Engineer: The target is an HTH MarR-type domain-containing protein: MNDIDAPLPPDVLARRLTEVYDLVGPLYRRAQRGVEQGLAADGLSVGVRAVLTMLRRGGPMTVPQMGRAQAISRQFVQRMVNEAAALDLVESIPNPAHRRSSLIRLTDRGRAAIDGVLDREHRLLREVGSDLTDADVTTCLRVLGAMLTALDHVADA

The starting design is a 67-residue minibinder: MSKEERKRIKKRIKELKLELYRLSRPYQNAHSTGKLSDEEGEELFKEYDRKKAEIEKQIAELEEKLQ

Backbone model:
């Protein structure tokens, strides 16, 4: 009797998830190599990229909103916003909901910069194996999502 | 200067720019722990600024050689 859909016992599950985990580092490093070199050539930093990404996905945000979204201090976010502004990638605009705070938004140049990153990543991924199915990807997303959720509470381990 | 030396300098500049791009990562990580006071965060930025300036200086010196 083969029941491949039954939940795995905890020890077996841990061993199989380790196989998944061991691929994450190499995958990330390979995918980021060329992208990061281009960003570095343009004078961006890891932190500036993070700011541009948040604004691309969420639209204009205050510095405190960005800090809460990424669980990062307002000091750090403000510093990266300043770096991004010095490169003319973001700008400050009035906040209609709260006149004592400003919204940060992408400039046209900032949108072009982060869209270029996303386009390059998309092109890279288009060349991955041609026989992967939607079911394969959906299962992978479920496994990785479960791991992220479970590990959310392991910050002090 | 030779073509080989010029190529070596351009490669080193690329490497330093990548180092500069990545420089903020450990500081972002530190600011994500929730354990830094405002003052502690500012002290880490002094370290960040010093390292950033040193890398920028090295890049500028190498770029001067290419002129």
């Amino acid at each position: 009797m083969n029941d491949i859909d039954a939940p795995l016992p905890p020890d077996v599950l841990a061993r199989r998830l380790t196989e998944v985990y061991d691929l994450v580092g190499p995958l990330y490093r390979r995918a980021q190599r060329g992208v990061e070199q281009g960003l570095a050539a343009d004078g961006l930093s890891v932190g500036v990229r993070a700011v541009l990404t948040m604004l691309r996905r969420g639209g204009p945000m205050t510095v405190p909103q960005m800090g809460r979204a990424q669980a990062i201090s307002r000091q750090f976010v403000q510093r990266m916003v300043n770096e991004a502004a010095a490169l003319d990638l973001v700008e400050s605009i009035p906040n209609p909901a709260h006149r004592r705070s400003s919204l940060i938004r992408l400039t046209d140049r900032g949108r072009a910069a982060i869209d270029g990153v996303l386009d390059r990543e998309h092109r890279l991924l288009r060349e991955v194996g041609s026989d992967l199915t939607d079911a394969d990807v959906t299962t992978c997303l479920r496994v990785l999502g479960a791991m992220l959720t479970a590990l959310d509470h392991v910050a002090d381990a | 200067m030779s073509k080989e030396e010029r190529k070596r300098i351009k490669k080193r500049i690329k490497e330093l720019k990548l180092e500069l791009y990545r420089l903020s990562r450990p500081y972002q990580n530190a600011h994500s722990t929730g354990k830094l006071s405002d003052e502690e965060g500012e002290e880490l930025f002094k370290e960040y600024d010093r390292k950033k300036a040193e890398i920028e200086k090295q890049i500028a010196e190498l770029e001067e050689k290419l002129q």

Where do they meet?

Analyst: The binder's first helix lies against target Glu36, Leu39 and Ala40, the stretch from Leu44 to Gly47, and Ile72, Ser73 and Phe76. Its second helix faces target Gln75, Phe76, Arg79 and Glu83. All structures and changes in binding here are computed, not measured.

Engineer: What does Y21W+H31F do to the binder? Tyr21 rests against target Glu36, Leu39, Ala40 and Leu44 through Val46, with a backbone hydrogen bond to Val46. His31 touches target Ile72 and Phe76 and hydrogen-bonds to Ser73.

Analyst: The variant is predicted to bind far worse, with no reliable placement on the target. Tryptophan may crowd its niche, and phenylalanine cannot form histidine's side-chain hydrogen bond, but either edit could be responsible.

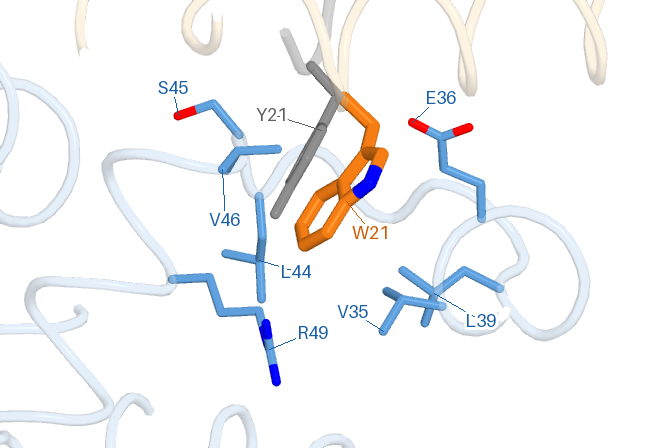
Y21W near target Glu36, Leu39 and Val46, with the old side chain gray, the new one orange and target residues blue. Here and below, any dashes link polar atoms that lie close in one sampled model; the text counts only contacts that most of the models share.

Engineer: And Q28A+Y48K? Binder Gln28 lies against target Ile72 and Phe76, while Tyr48, on the second helix, hydrogen-bonds to target Glu83.

Analyst: Together they are predicted to impair binding severely. No dependable complex emerges. Alanine offers less surface and lysine gives up the aromatic ring, so both may contribute.

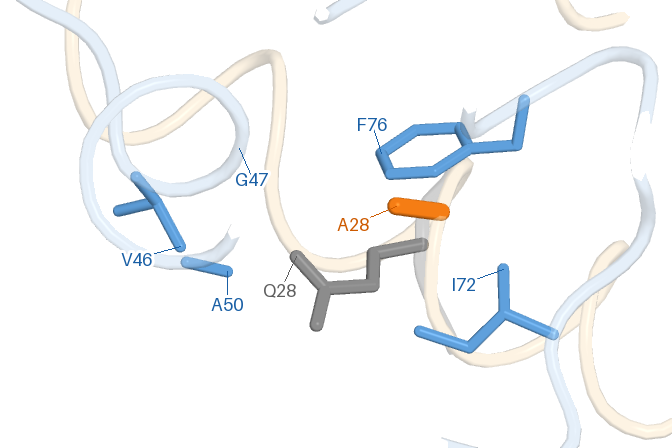
Q28A overlaid on the earlier pose, beside target Ile72 and Phe76.

Engineer: What about D49K? Binder Asp49 forms a salt bridge with target Arg79.

Analyst: Predicted binding is far worse, and the binder's position becomes uncertain. The likely cause is that an attractive pairing turns into repulsion between positive charges.

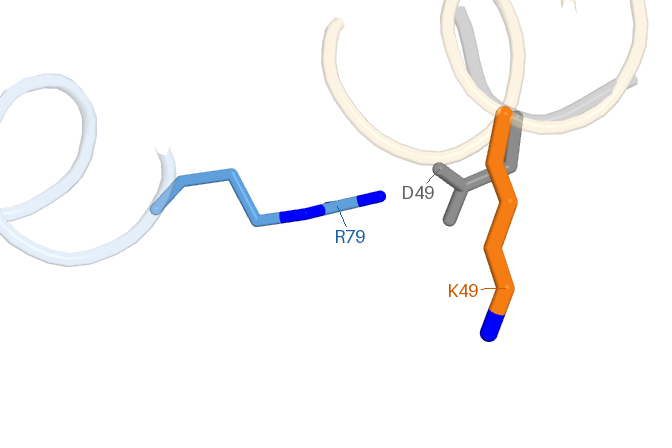
D49K overlaid on the earlier pose, beside target Arg79.

Engineer: Q28N shortens the binder side chain touching target Ile72 and Phe76. How does it fare?

Analyst: It is predicted to bind worse. Asn28 still touches both, but binder His31 loses its backbone hydrogen bond with target Ser73. Perhaps the shorter amide shifts how the helix sits against that loop.

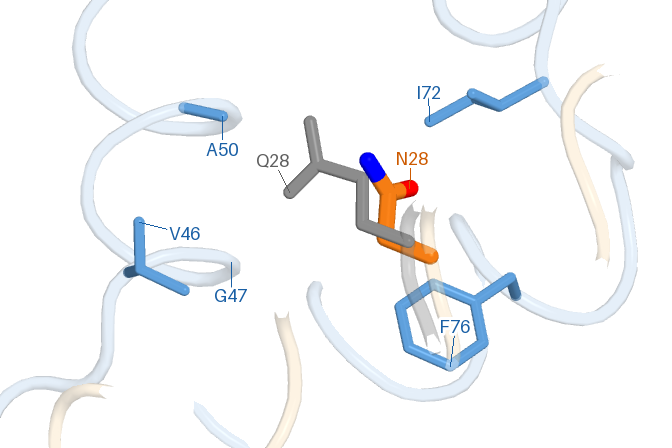
Q28N with target Val46, Ile72 and Phe76.

Engineer: What happens with L18P+Q28W? Binder Leu18 contacts target Glu36 and Ala40, and Gln28 contacts target Ile72 and Phe76.

Analyst: The pair is predicted to impair binding greatly, leaving no trustworthy pose. Proline tends to break helices and tryptophan may be too bulky, though their effects cannot be separated.

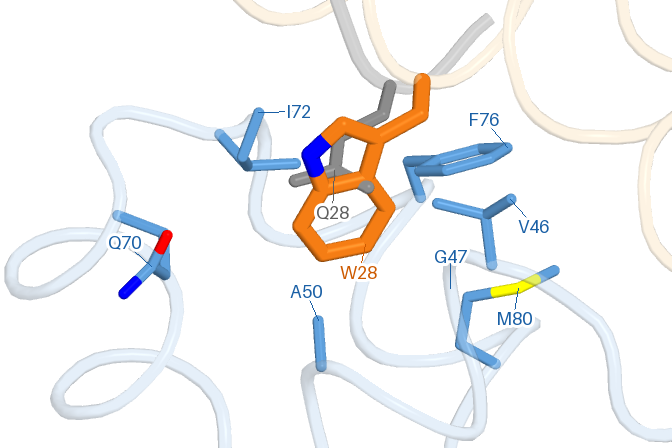
Q28W among target Ile72, Phe76 and Met80.

Engineer: And D38E+D49N, on the second helix? Asp38 hydrogen-bonds to target Gln75, and Asp49 pairs with target Arg79.

Analyst: This variant is predicted to bind much worse, and its contacts are unresolved. Asparagine removes the charge facing the arginine, while the longer glutamate may misalign a hydrogen bond. Either could matter.

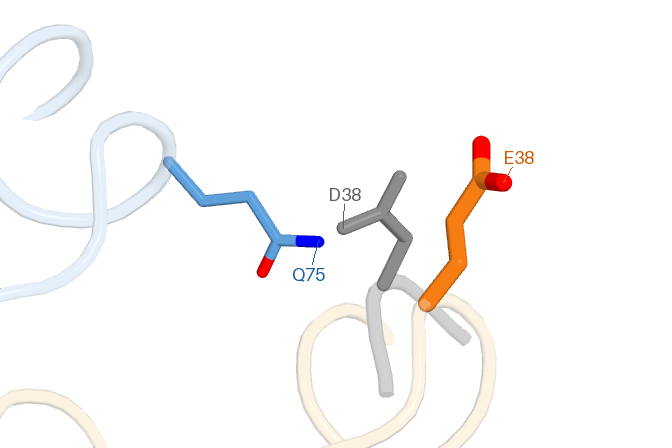
D38E overlaid on the earlier pose, beside target Gln75.

Engineer: What does K52R do? Binder Lys52 makes a salt bridge with target Glu83.

Analyst: Predicted binding is about the same. Arg52 keeps the bridge, and both it and binder Tyr48 now press against the glutamate. Either positive side chain appears adequate, and the working design remains the starting one.

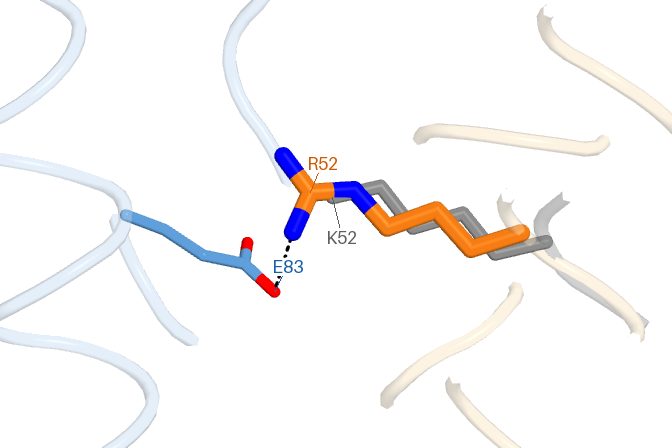
K52R beside target Glu83.

Engineer: How about L18H+F45Q? Leu18 touches target Glu36 and Ala40, and Phe45, on the second helix, lies across target Gln75, Phe76 and Arg79.

Analyst: These edits are predicted to impair binding sharply, with no clear docking arrangement. Both make a hydrophobic contact more polar, which plausibly weakens packing, but neither is tested alone.

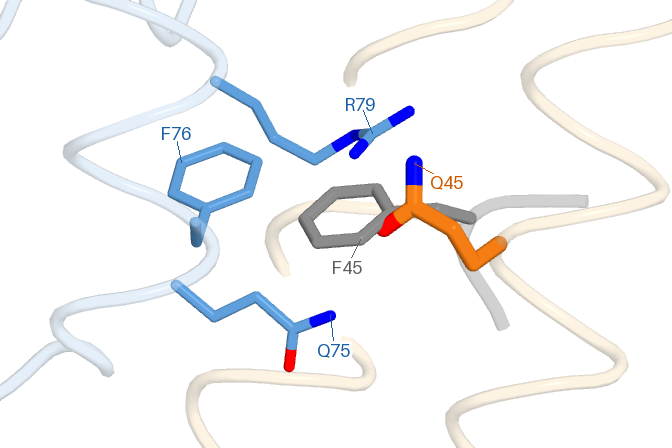
F45Q with target Gln75, Phe76 and Arg79.

Engineer: And L18F+Y21F? Both original residues touch target Glu36 and Ala40, and Tyr21 also reaches the target loop at Leu44 and Ser45.

Analyst: The variant is predicted to bind far worse. Without a credible pose, contacts cannot explain why. Extra bulk at binder position 18 and loss of the tyrosine hydroxyl are both candidates.

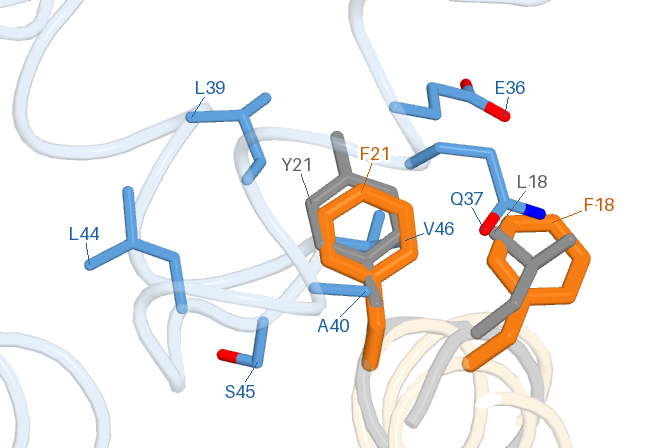
L18F+Y21F near target Glu36, Ala40 and Leu44.

Engineer: What about Y21Q+H31V? Binder Tyr21 sits between target Leu39 and Val46, and His31 bonds to target Ser73.

Analyst: A large loss of binding is predicted, and the binder has no well-defined seat. Both rings disappear, probably taking packing surface with them, and valine has no side-chain hydrogen bond to offer. The share of each edit is unknown.

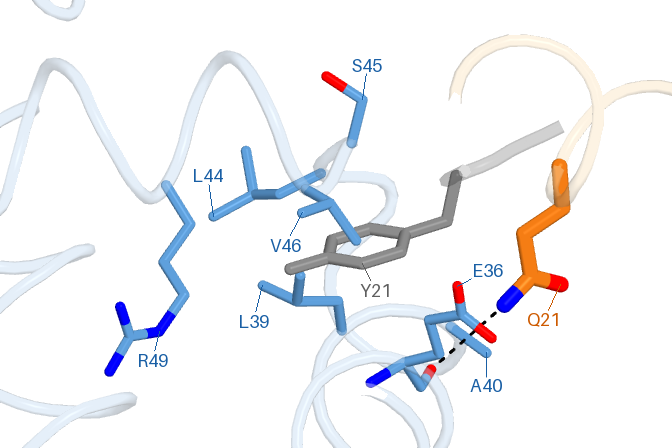
Y21Q among target Leu39, Leu44 and Val46.

Engineer: Y21R changes only that tyrosine, with its contacts from target Glu36 to Val46. What follows?

Analyst: It is predicted to bind much worse, with no convincing bound structure. Although target Glu36 is nearby, a flexible positive side chain apparently cannot replace the ring against this largely nonpolar surface.

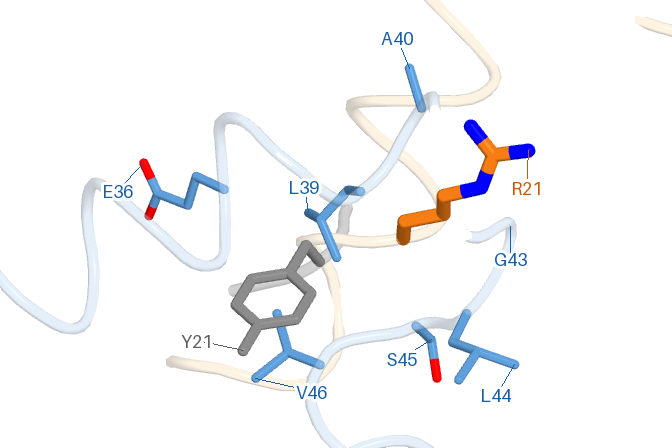
Y21R near target Glu36, Leu39 and Val46.

Engineer: And K52Y, at the binder lysine paired with target Glu83?

Analyst: It is predicted to impair binding heavily. The new contacts are uncertain, but since arginine is tolerated, the lost charge or the rigid ring is a reasonable suspect.

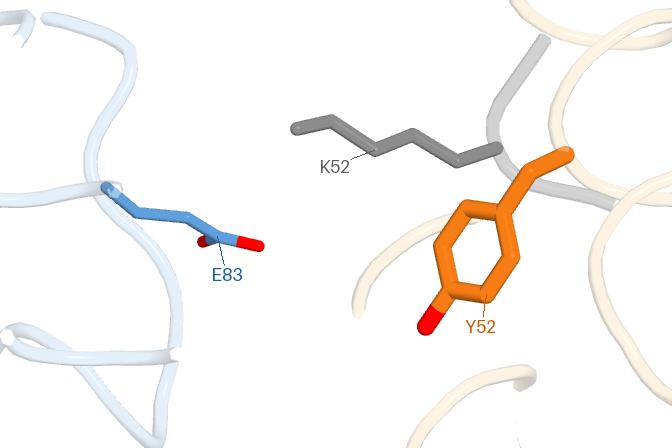
K52Y overlaid on the earlier pose, beside target Glu83.

Engineer: What does Q28M do, where binder Gln28 meets target Ile72 and Phe76?

Analyst: It is predicted to bind better and becomes the working design. Met28 keeps both partners. Elsewhere, binder Tyr48 settles against target Glu83, while binder Lys52 loses its salt bridge there. Methionine roughly preserves glutamine's reach without the polar amide, which probably suits this hydrophobic patch. That also fits the decline with the shorter, polar asparagine.

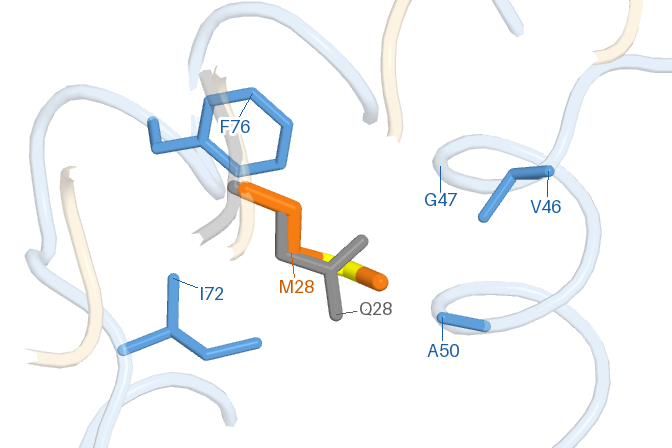
Q28M with target Val46, Ile72 and Phe76.

Engineer: How does K3E+F45L compare with that? Binder Lys3 has no lasting target contact, and Phe45 covers target Gln75, Phe76 and Arg79.

Analyst: The pair is predicted to improve binding, and both edits are kept. Glu3 makes no lasting contact either. Leu45 touches target Gln75 and Phe76 and has a backbone hydrogen bond with Arg79. Binder Ser24 gains contact with target Phe76, binder Asp38 a backbone hydrogen bond with target Gln75, and binder Glu42 a salt bridge with target Arg79. The smaller leucine may let the helices settle closer, though a charge effect from K3E cannot be excluded.

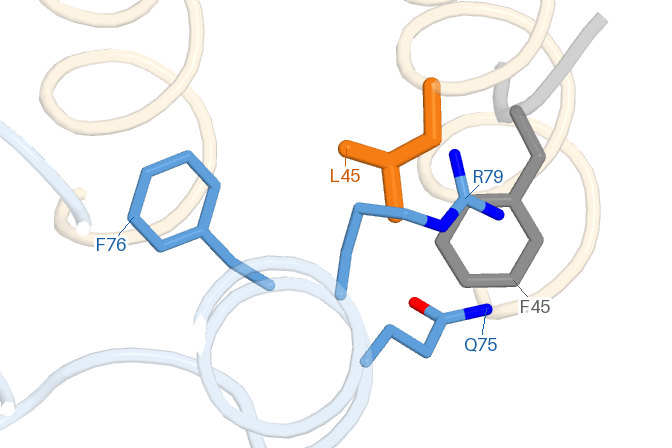
F45L with target Gln75, Phe76 and Arg79.

Engineer: And K52E? In the working design, Lys52 touches target Glu83 without a salt bridge.

Analyst: It is predicted to bind far worse, so lysine stays. No reliable pose results, but placing one carboxylate beside another probably causes repulsion.

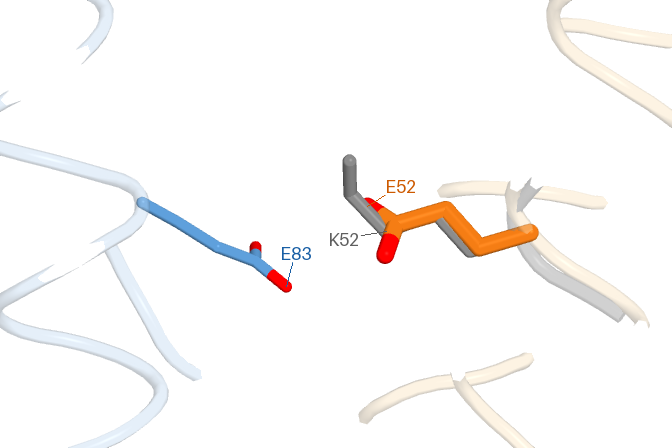
K52E overlaid on the earlier pose, beside target Glu83.

Engineer: What about L20A+E56Q? Binder Leu20, on the first helix, only grazes target Ser45, and Glu56, on the second, has no consistent partner.

Analyst: This variant is predicted to bind better, and both edits join the working design. Ala20 still only grazes the serine, and Gln56 remains unpartnered. Binder Lys17 regains a contact with target Ala40 that the starting design has, and binder Lys52 recovers its bridge to target Glu83. The edited residues' own contacts do not explain the gain. Removing a nearby negative charge might free Lys52, or alanine might help the first helix settle.

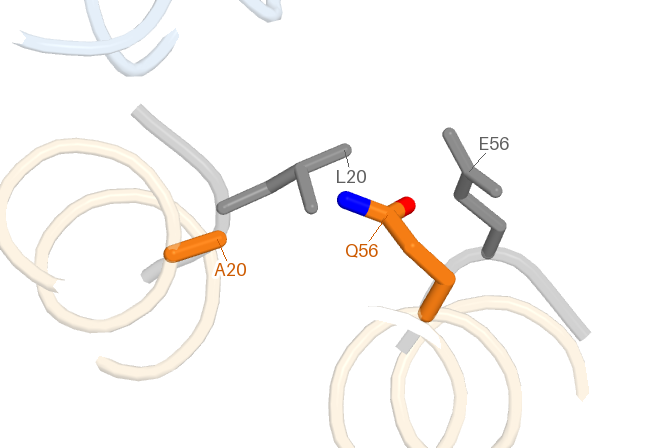
L20A+E56Q, with no target residue close enough to be drawn.

Engineer: And R25E+K46R? Binder Arg25 bridges to target Glu36 and touches Val46, while binder Lys46 just brushes target Arg79.

Analyst: Predicted binding is essentially unchanged, so neither edit is kept. Glu25 loses the bridge but still touches the valine, and Arg46 stays marginal. Binder Ser24 gains contact with target Met80, and binder Tyr27 with target Phe76. These may offset the loss, or the bridge may contribute little.

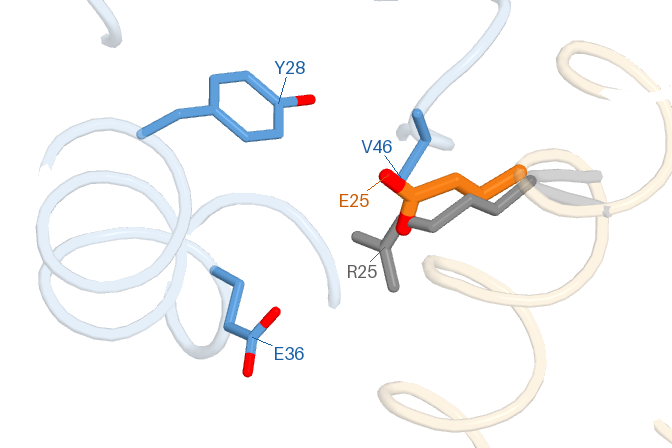
R25E near target Tyr28, Glu36 and Val46.

Engineer: Which design is best overall?

Analyst: The one carrying K3E+L20A+Q28M+F45L+E56Q. It is predicted to bind far better than the start, with a confidently modelled interface. Its sequence is: MSEEERKRIKKRIKELKLEAYRLSRPYMNAHSTGKLSDEEGEELLKEYDRKKAEIQKQIAELEEKLQ

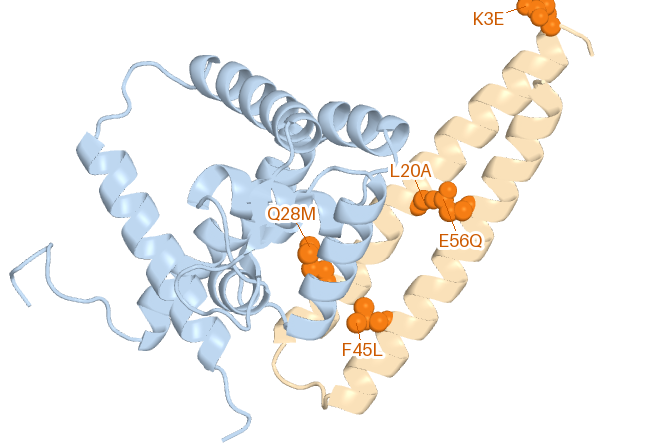
The final complex, with the target pale blue, the binder pale orange and side chains that differ from the start as orange spheres.

Engineer: What does this target want from a binder?

Analyst: On the binder's first helix, the predictions favor tyrosine at 21, against target Leu39, Ala40 and Leu44 through Val46, and a flexible hydrophobic side chain such as methionine at 28, against target Ile72 and Phe76. They also support keeping binder Leu18 by target Glu36 and binder His31 by target Ser73, although those change only in paired edits.

On the second helix, they favor complementary charges: binder Asp49, joined by Glu42, facing target Arg79, and lysine or arginine at 52 facing target Glu83, where binder Tyr48 adds a hydrogen bond. Leucine at 45 appears to suit target Phe76, though its benefit is seen only alongside K3E.

The predictions argue against lysine at binder position 49, glutamate or tyrosine at 52, arginine at 21 and asparagine at 28. Broadly, they favor nonpolar side chains of fitting size around target Phe76, with opposite charges facing target Arg79 and Glu83.